Researcher: The target is a protein-tyrosine-phosphatase from Lachnospiraceae.

Target sequence: MLEGFIDIHCHILHGVDDGSKNLEMSEKMIQIALDDGIIGLVLTPHIRAPRFMLANEIVWEKFDELREDIRKKYPQIHLYLGGEFYYYSSILEDSPQMIRTINETDYVLVEFSPVIAYDDMLRAFQKLKANGYEVILAHLERYEVLRKNIDNVEHIKDMGIVLQMNANTIVTPFDREHKKFMKRIIKDELVDLVATDAHDLDTRKPCLSKAASYVTKKTSDEYANAIFVENQLKILKGKRII

Starting minibinder: MIIINKPMTPIELSHLFKDNIKEEVKKLGVTKDMKKWYNESIKSLKEQGVEKADIAMFKHIYIDIMVAYLGELNAKQ

Computed backbone of the complex, before any changes:
Amino acid sequence: MLEGFIDIHCHILHGVDDGSKNLEMSEKMIQIALDDGIIGLVLTPHIRAPRFMLANEIVWEKFDELREDIRKKYPQIHLYLGGEFYYYSSILEDSPQMIRTINETDYVLVEFSPVIAYDDMLRAFQKLKANGYEVILAHLERYEVLRKNIDNVEHIKDMGIVLQMNANTIVTPFDREHKKFMKRIIKDELVDLVATDAHDLDTRKPCLSKAASYVTKKTSDEYANAIFVENQLKILKGKRII
Amino acid sequence: MIIINKPMTPIELSHLFKDNIKEEVKKLGVTKDMKKWYNESIKSLKEQGVEKADIAMFKHIYIDIMVAYLGELNAKQ
Repeated sequence: MLEGFIDIHCHILHGVDDGSKNLEMSEKMIQIALDDGIIGLVLTPHIRAPRFMLANEIVWEKFDELREDIRKKYPQIHLYLGGEFYYYSSILEDSPQMIRTINETDYVLVEFSPVIAYDDMLRAFQKLKANGYEVILAHLERYEVLRKNIDNVEHIKDMGIVLQMNANTIVTPFDREHKKFMKRIIKDELVDLVATDAHDLDTRKPCLSKAASYVTKKTSDEYANAIFVENQLKILKGKRII
Repeated sequence: MIIINKPMTPIELSHLFKDNIKEEVKKLGVTKDMKKWYNESIKSLKEQGVEKADIAMFKHIYIDIMVAYLGELNAKQ
């Protein structure tokens, strides 16, 4: 039985990146999420050399602190820990321990430069998959090589890459190119996950409901339920979604 | 103008950048004056001896905030 949305990409963990500043801000962001119908939050702080490279022990201590802080006030909210990894080619040789997977599964949320070359993106996917990871591509709409050629989107999906779109791209696309891409990708049902990428209390707040309404209206209840709830639940259990 | 007058961790610095960018875009909007402020801020950070990696972080945070702000502005039409 579906009880609410699961957000697999947000920066609500306090004091670890450019998202939430402190516990008070995290509590306010969680309240916004709950009011929007979100009941599960995978906290995915940046893992981005050289400036967002906190030791895993510190990040886990912050996670435990937040989880305990909200336990009584927000009993409906389930918190999980992951990371948003900014890929660099030597990570697996240099510091593989810095890659923090979602809920200790094999799933890794990965991002790149918006202007990454397509061949470099493919090499990154192949290397991560060869090392046993299930790859989720963060905010696929940010990458020029994908926006300019939808065949590339179909190709990486066929490779088994899980595709995440930001909710704000659906609700408040910032230009015509992104809006056209969003409409096409949603119509073709190529998105596997919608998530907030939330960083604050206002323009980048943790809301999914308006994006879910759009997808339901433009496609179906079944597809919307898959990319806002069911796929996220499979990821949390370490199960494949494609 | 962003002034760094004490040692700061990368996380503290990211919030200084974020707060200043959000304050200025609310004041100036998405305008030529905002772009001028951005360019002058980069120049000022370099003159203050801020490391290249921290200036790159400023640029990334700026872009993310401007994208979100533009999305909301366009939705109001």

Modeller: All structures and binding outcomes here are computed predictions, not measurements.

Researcher: How should the A68E variant be ranked against the starting design?

Modeller: Far below it in predicted binding. A68, on the binder's third helix, rests against target T203 and R204. Glutamate keeps R204 and hydrogen-bonds to target N168, but loses T203. Elsewhere, binder I11 loses target F52, and binder D64 comes close to the like-charged target D18. The larger side chain seems to disturb the wider fit.

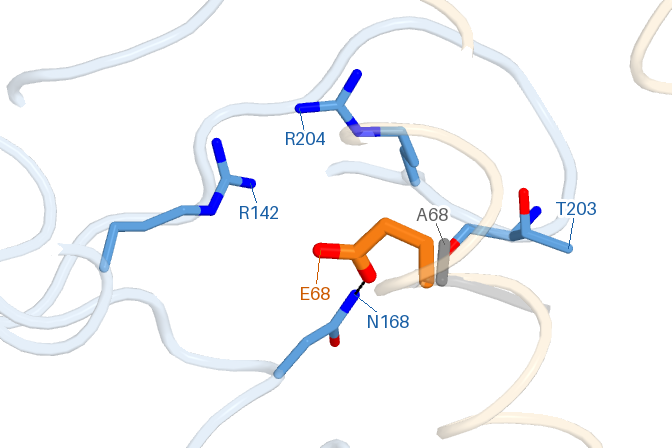
A68E near target R142, N168, T203 and R204, with the old side chain gray, the new one orange and target residues blue. The close-ups each come from a single predicted structure, whose polar contacts are dashed; the text goes by what most predictions agree on, which may be fewer bonds.

Researcher: Is the N74Y variant a weaker or stronger partner?

Modeller: Weaker, the prediction suggests. Near the binder's C-terminus, N74 hydrogen-bonds to the backbone of target F174. Tyrosine trades that bond for contact with target D175, apparently a poor substitute for a well-placed amide.

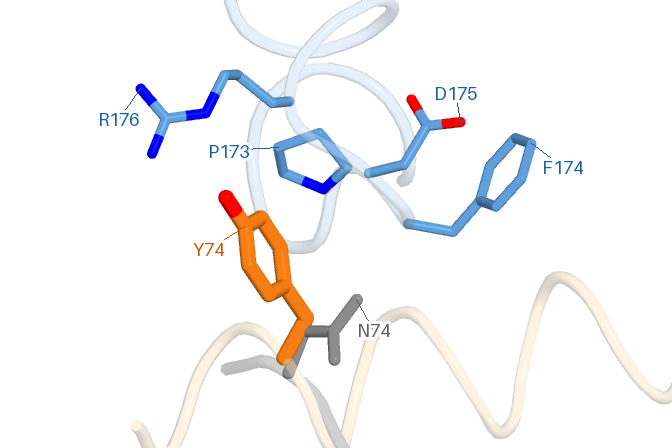
N74Y beside target F174 and D175.

Researcher: Does A75L improve binding, or is it a liability?

Modeller: It's predicted to be a serious liability. Binder A75 only grazes target T172, while leucine settles against it. That added contact doesn't explain the drop.

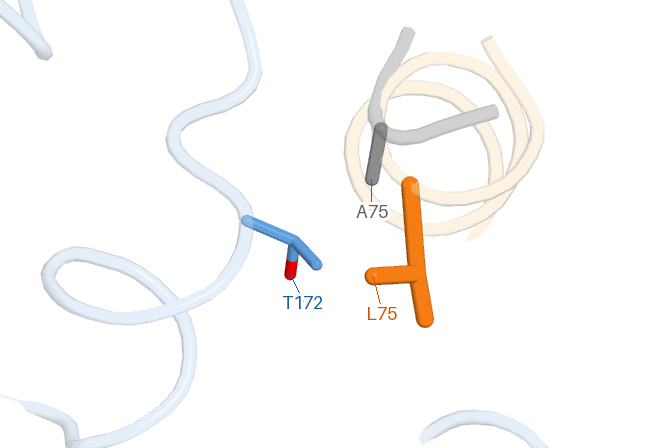
A75L with target T172.

Researcher: Where does K18V rank against the starting design?

Modeller: Above it in modelled binding. On the binder's first helix, K18 hydrogen-bonds to the backbones of target D18, G19 and H199, whereas valine merely brushes D18. The contacts alone don't explain the gain; perhaps those bonds fail to repay the cost of stripping water from lysine's charge. K18V is carried forward as the best design so far.

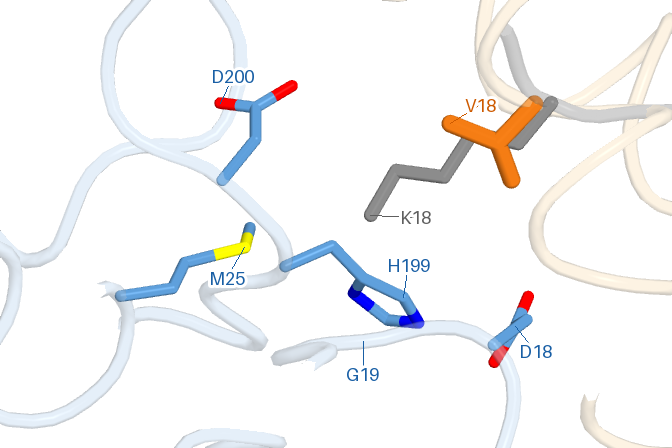
K18V with target D18, G19 and H199.

Researcher: Does adding H15Q make a weaker or stronger partner?

Modeller: A weaker one, as computed. Both side chains hydrogen-bond to the backbone of target D17 and touch target K21, but glutamine lacks histidine's contact with target D18. Binder D64 also loses its packing and salt bridge with target R204. The flat ring may help seat the binder in a way a flexible amide cannot.

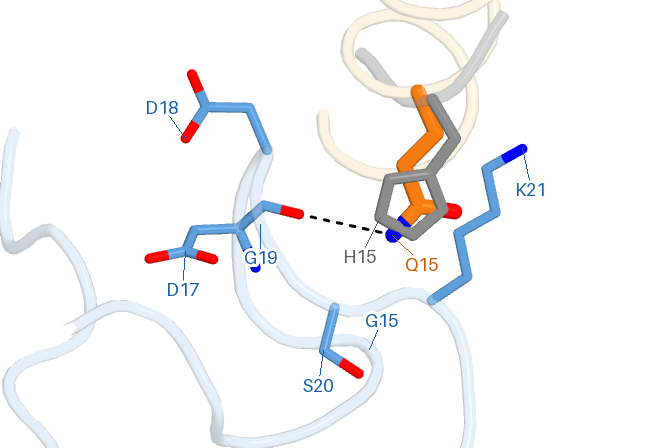
H15Q beside target D17, D18 and K21.

Researcher: Is G71L a help or a liability?

Modeller: A large liability for predicted binding. G71, on the binder's third helix, skims target T172, P173 and F174. Leucine presses against all three and target N168, and its backbone hydrogen-bonds to T172. Binder N74 and A75 gain contacts too, but binder Y69 loses target T203. Despite the additions, a side chain here may keep the helix from lying in its best position.

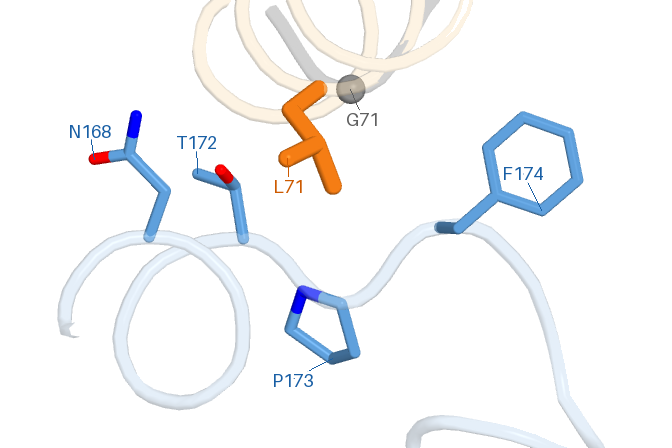
G71L among target N168, T172, P173 and F174.

Researcher: How does V67Y rank against the best design so far?

Modeller: Below it, by prediction. Valine and tyrosine at this third-helix position both lean on target F174. The larger ring finds no new partner, and the contacts leave the decline unexplained.

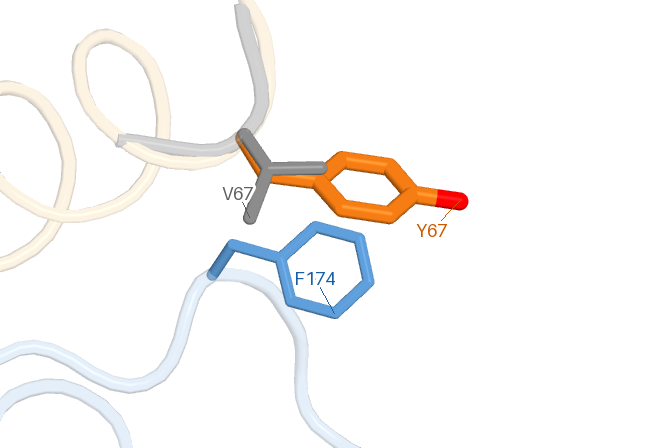
V67Y next to target F174.

Researcher: Is the S14I variant weaker or stronger?

Modeller: It's expected to bind more weakly. Isoleucine preserves serine's contacts with target D18 and F52, and binder M57 gains target R48. Along the first helix, however, binder P10 loses target R51, and binder I11 loses target G15 and L54. The branched side chain probably makes room at its neighbours' expense.

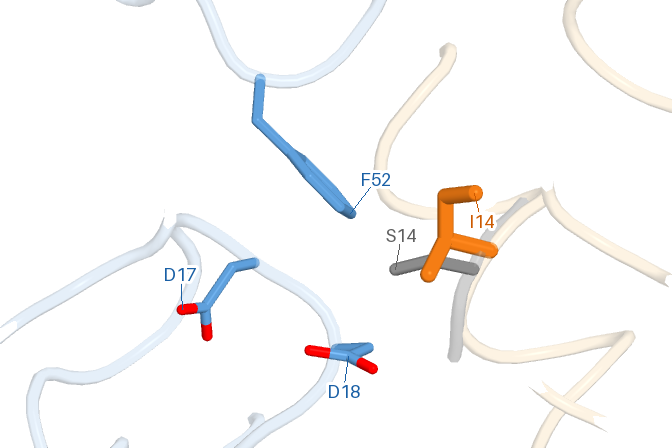
S14I with target D17, D18 and F52.

Researcher: Does I61P improve binding or harm it?

Modeller: It greatly harms predicted binding. Binder I61 lies against target D18, and with proline there is no reliable placement of the binder. Proline lacks the backbone hydrogen that helical bonding needs, so it may distort the third helix, though losing isoleucine could matter in itself.

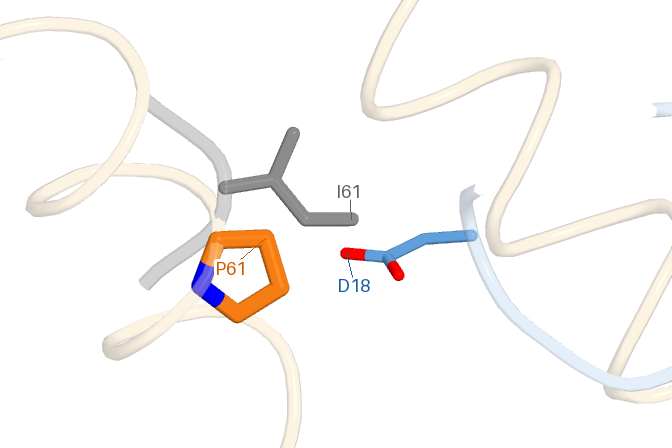
I61P near target D18.

Researcher: Where should G71K be placed relative to the best design so far?

Modeller: Far below it in computed binding. Where glycine scarcely meets the target, lysine contacts target N168, T172 and F174 and hydrogen-bonds to target T169. Binder A75 also gains contact with T172. Since greasy leucine and charged lysine fare similarly, bulk is the likelier problem.

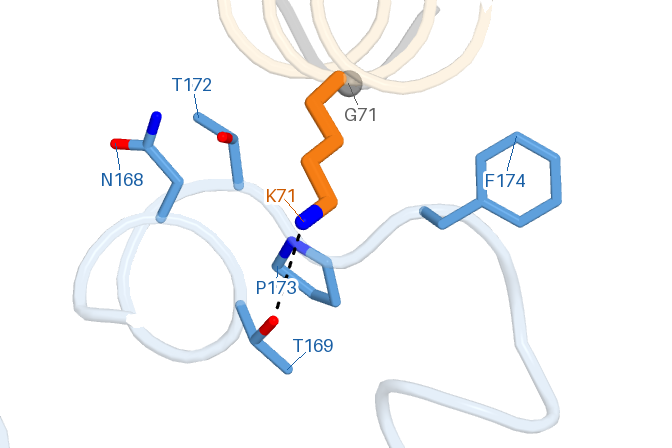
G71K among target N168, T169, T172 and F174.

Researcher: Is the H60E variant a weaker or stronger partner?

Modeller: Stronger, according to the prediction. H60, on the binder's third helix, touches and hydrogen-bonds to target R48. Glutamate forms salt bridges with both target R48 and R51. Binder E51 gives up its own bridge to R51, and binder I11 and A53 lose target G15 and P50, respectively. A negative charge serving both arginines appears to outweigh those losses. The best design so far is now K18V+H60E.

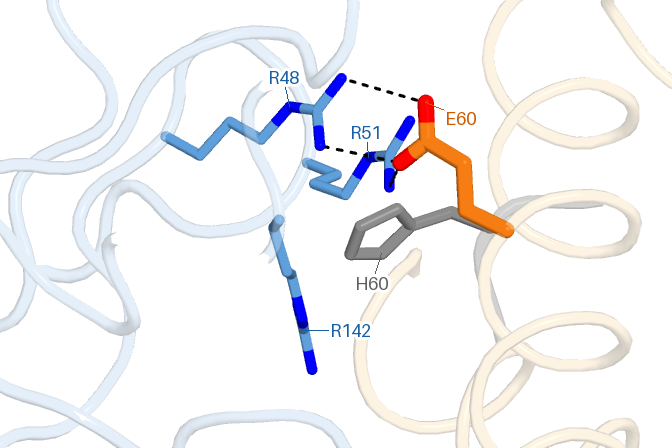
H60E with target R48, R51 and R142.

Researcher: Is I61N an improvement on that, or a liability?

Modeller: A severe liability, as modelled. Binder I61 now makes only glancing contact with target D18, yet asparagine leaves the binding arrangement uncertain. Isoleucine may matter more for the binder's own hydrophobic packing than for direct contact.

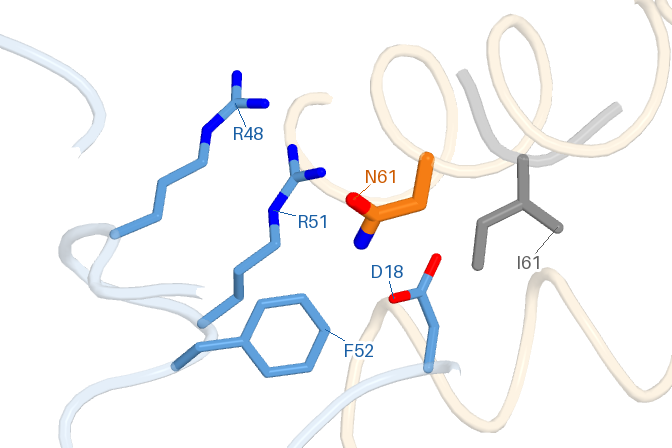
I61N laid onto the earlier design's pose, with target D18, R48, R51 and F52.

Researcher: How should E72I be ranked against the best design so far?

Modeller: About level in predicted binding, so it isn't kept. Late in the binder's third helix, glutamate and isoleucine both touch target T203, suggesting that this contact needs no charge. Binder M57 loses target F52 without evident cost.

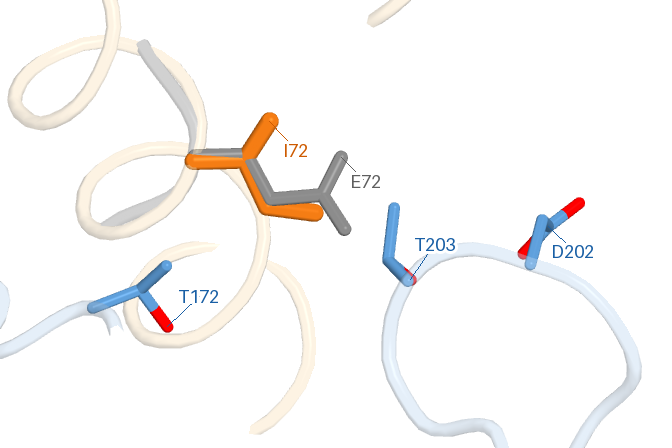
E72I near target T172, D202 and T203.

Researcher: Is the L70I variant a weaker or stronger partner?

Modeller: Neither, by prediction, and leucine stays. Both isomers offer a hydrophobic surface to the ring of target F174, which seems indifferent to where this side chain branches.

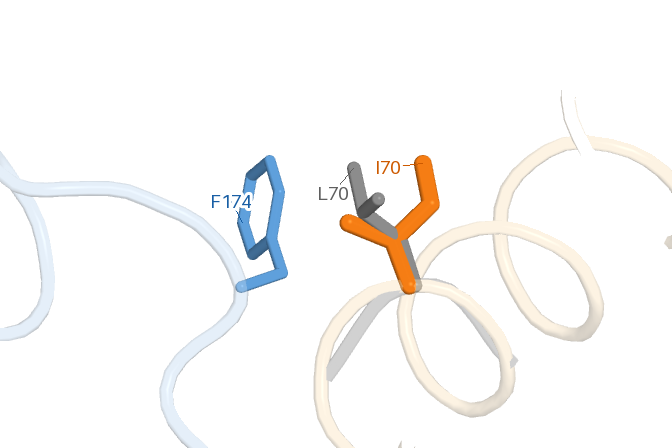
L70I beside target F174.

Researcher: Does M57E improve binding, or is it a liability?

Modeller: It's a major predicted liability. M57, on the binder's third helix, lies against target R51 and F52. Glutamate replaces that packing with a salt bridge to R51, while binder E60 loses its bridge to the same arginine and binder S14 loses F52. The edit seems to sacrifice nonpolar contact just to compete for a charge that is already paired.

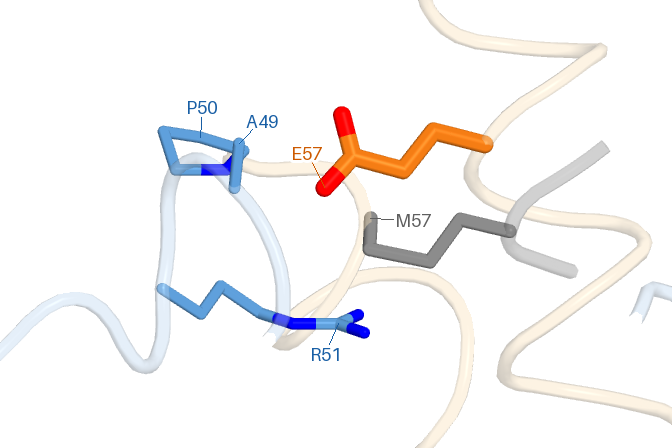
M57E with target A49, P50 and R51, the old binder laid onto the new pose.

Researcher: Where does I61H stand against the best design so far?

Modeller: Far below it in expected binding. Replacing isoleucine, with its faint touch on target D18, again yields no trustworthy arrangement to read contacts from. Proline, asparagine and histidine differ widely, so the shared cause may be the loss of isoleucine's shape and hydrophobicity.

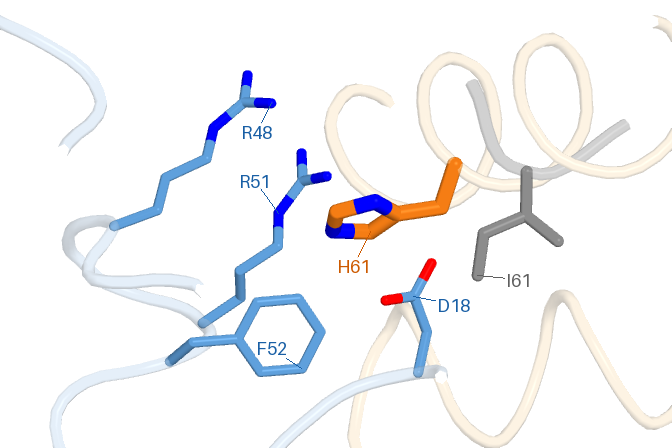
I61H laid onto the earlier design's pose, near target D18, R48, R51 and F52.

Researcher: Does E72L make a weaker or stronger partner?

Modeller: Apparently neither, as computed, so glutamate remains. Leucine meets target T203 just as glutamate and isoleucine do, supporting the idea that this position is tolerant.

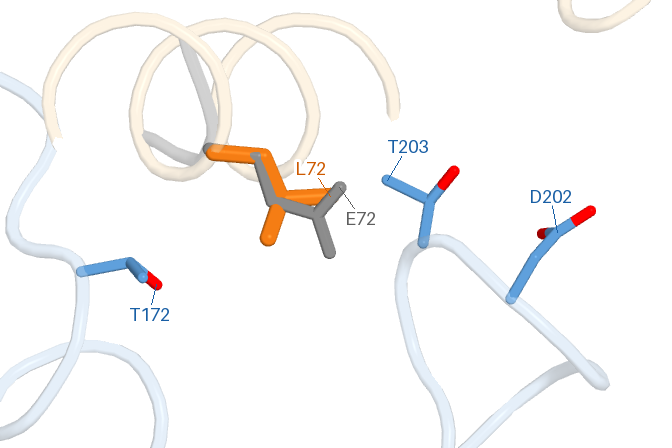
E72L with target T172, D202 and T203.

Researcher: Does M57Y help binding or hinder it?

Modeller: It hinders modelled binding. Tyrosine retains methionine's contacts with target R51 and F52, and adds packing and a hydrogen bond with target D18. Binder I11 regains target G15 and binder D54 bridges to R51, but binder E60 loses its R51 bridge. Both replacements for methionine break that pairing, so its flexible chain may help hold the arginine in place.

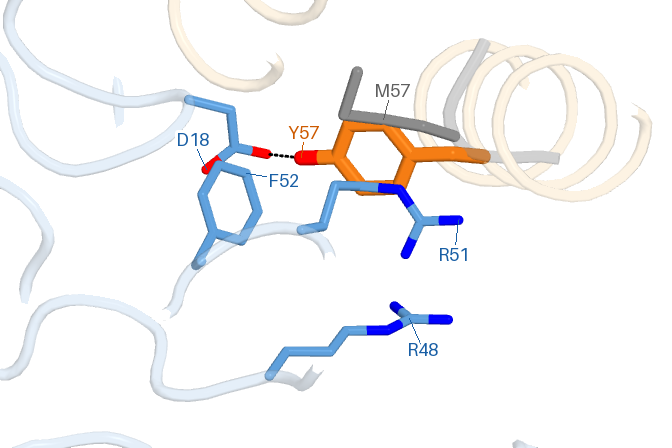
M57Y among target D18, R48, R51 and F52.

Researcher: Which design is best overall?

Modeller: K18V+H60E. It is predicted to bind far better than the starting design, and its interface is modelled with confidence.

Final sequence: MIIINKPMTPIELSHLFVDNIKEEVKKLGVTKDMKKWYNESIKSLKEQGVEKADIAMFKEIYIDIMVAYLGELNAKQ

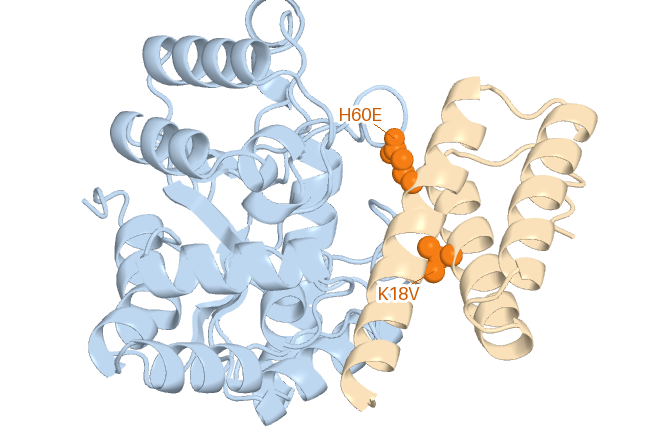
The final complex, with the target pale blue, the binder pale orange and the K18V+H60E side chains as orange spheres.

Researcher: What does this target want from a binder?

Modeller: The predictions favor two helices lying mainly against the target's loops. On the binder's first helix, P10 meets target R51, and hydrophobic I11 covers target V16, F52 and L54. Small S14 and the H15 ring suit the area around target D18, and valine is preferred to lysine at binder position 18. Binder D19 pairs with target K21, and binder K22 with target D200 and D202, though no variant tests those pairs directly.

On the third helix, they favor acids facing arginines: binder E60 with target R48 and R51, and binder D64 with target R142. Binder M57 supplies flexible packing against target R51 and F52, and binder I61 is best kept despite its slight contact. Aliphatic side chains at binder 67 and 70 meet target F174, while binder N74 bonds to its backbone. Position 70 accepts leucine or isoleucine, and 72 accepts either of those or glutamate.

The predictions argue against enlarging binder A68, G71 or A75, putting proline or a polar residue at 61, adding an acid at 57, or using tyrosine at 57, 67 or 74. Extra contacts alone are a poor guide: where the third helix approaches target T172 to F174, they favor keeping its smallest residues small.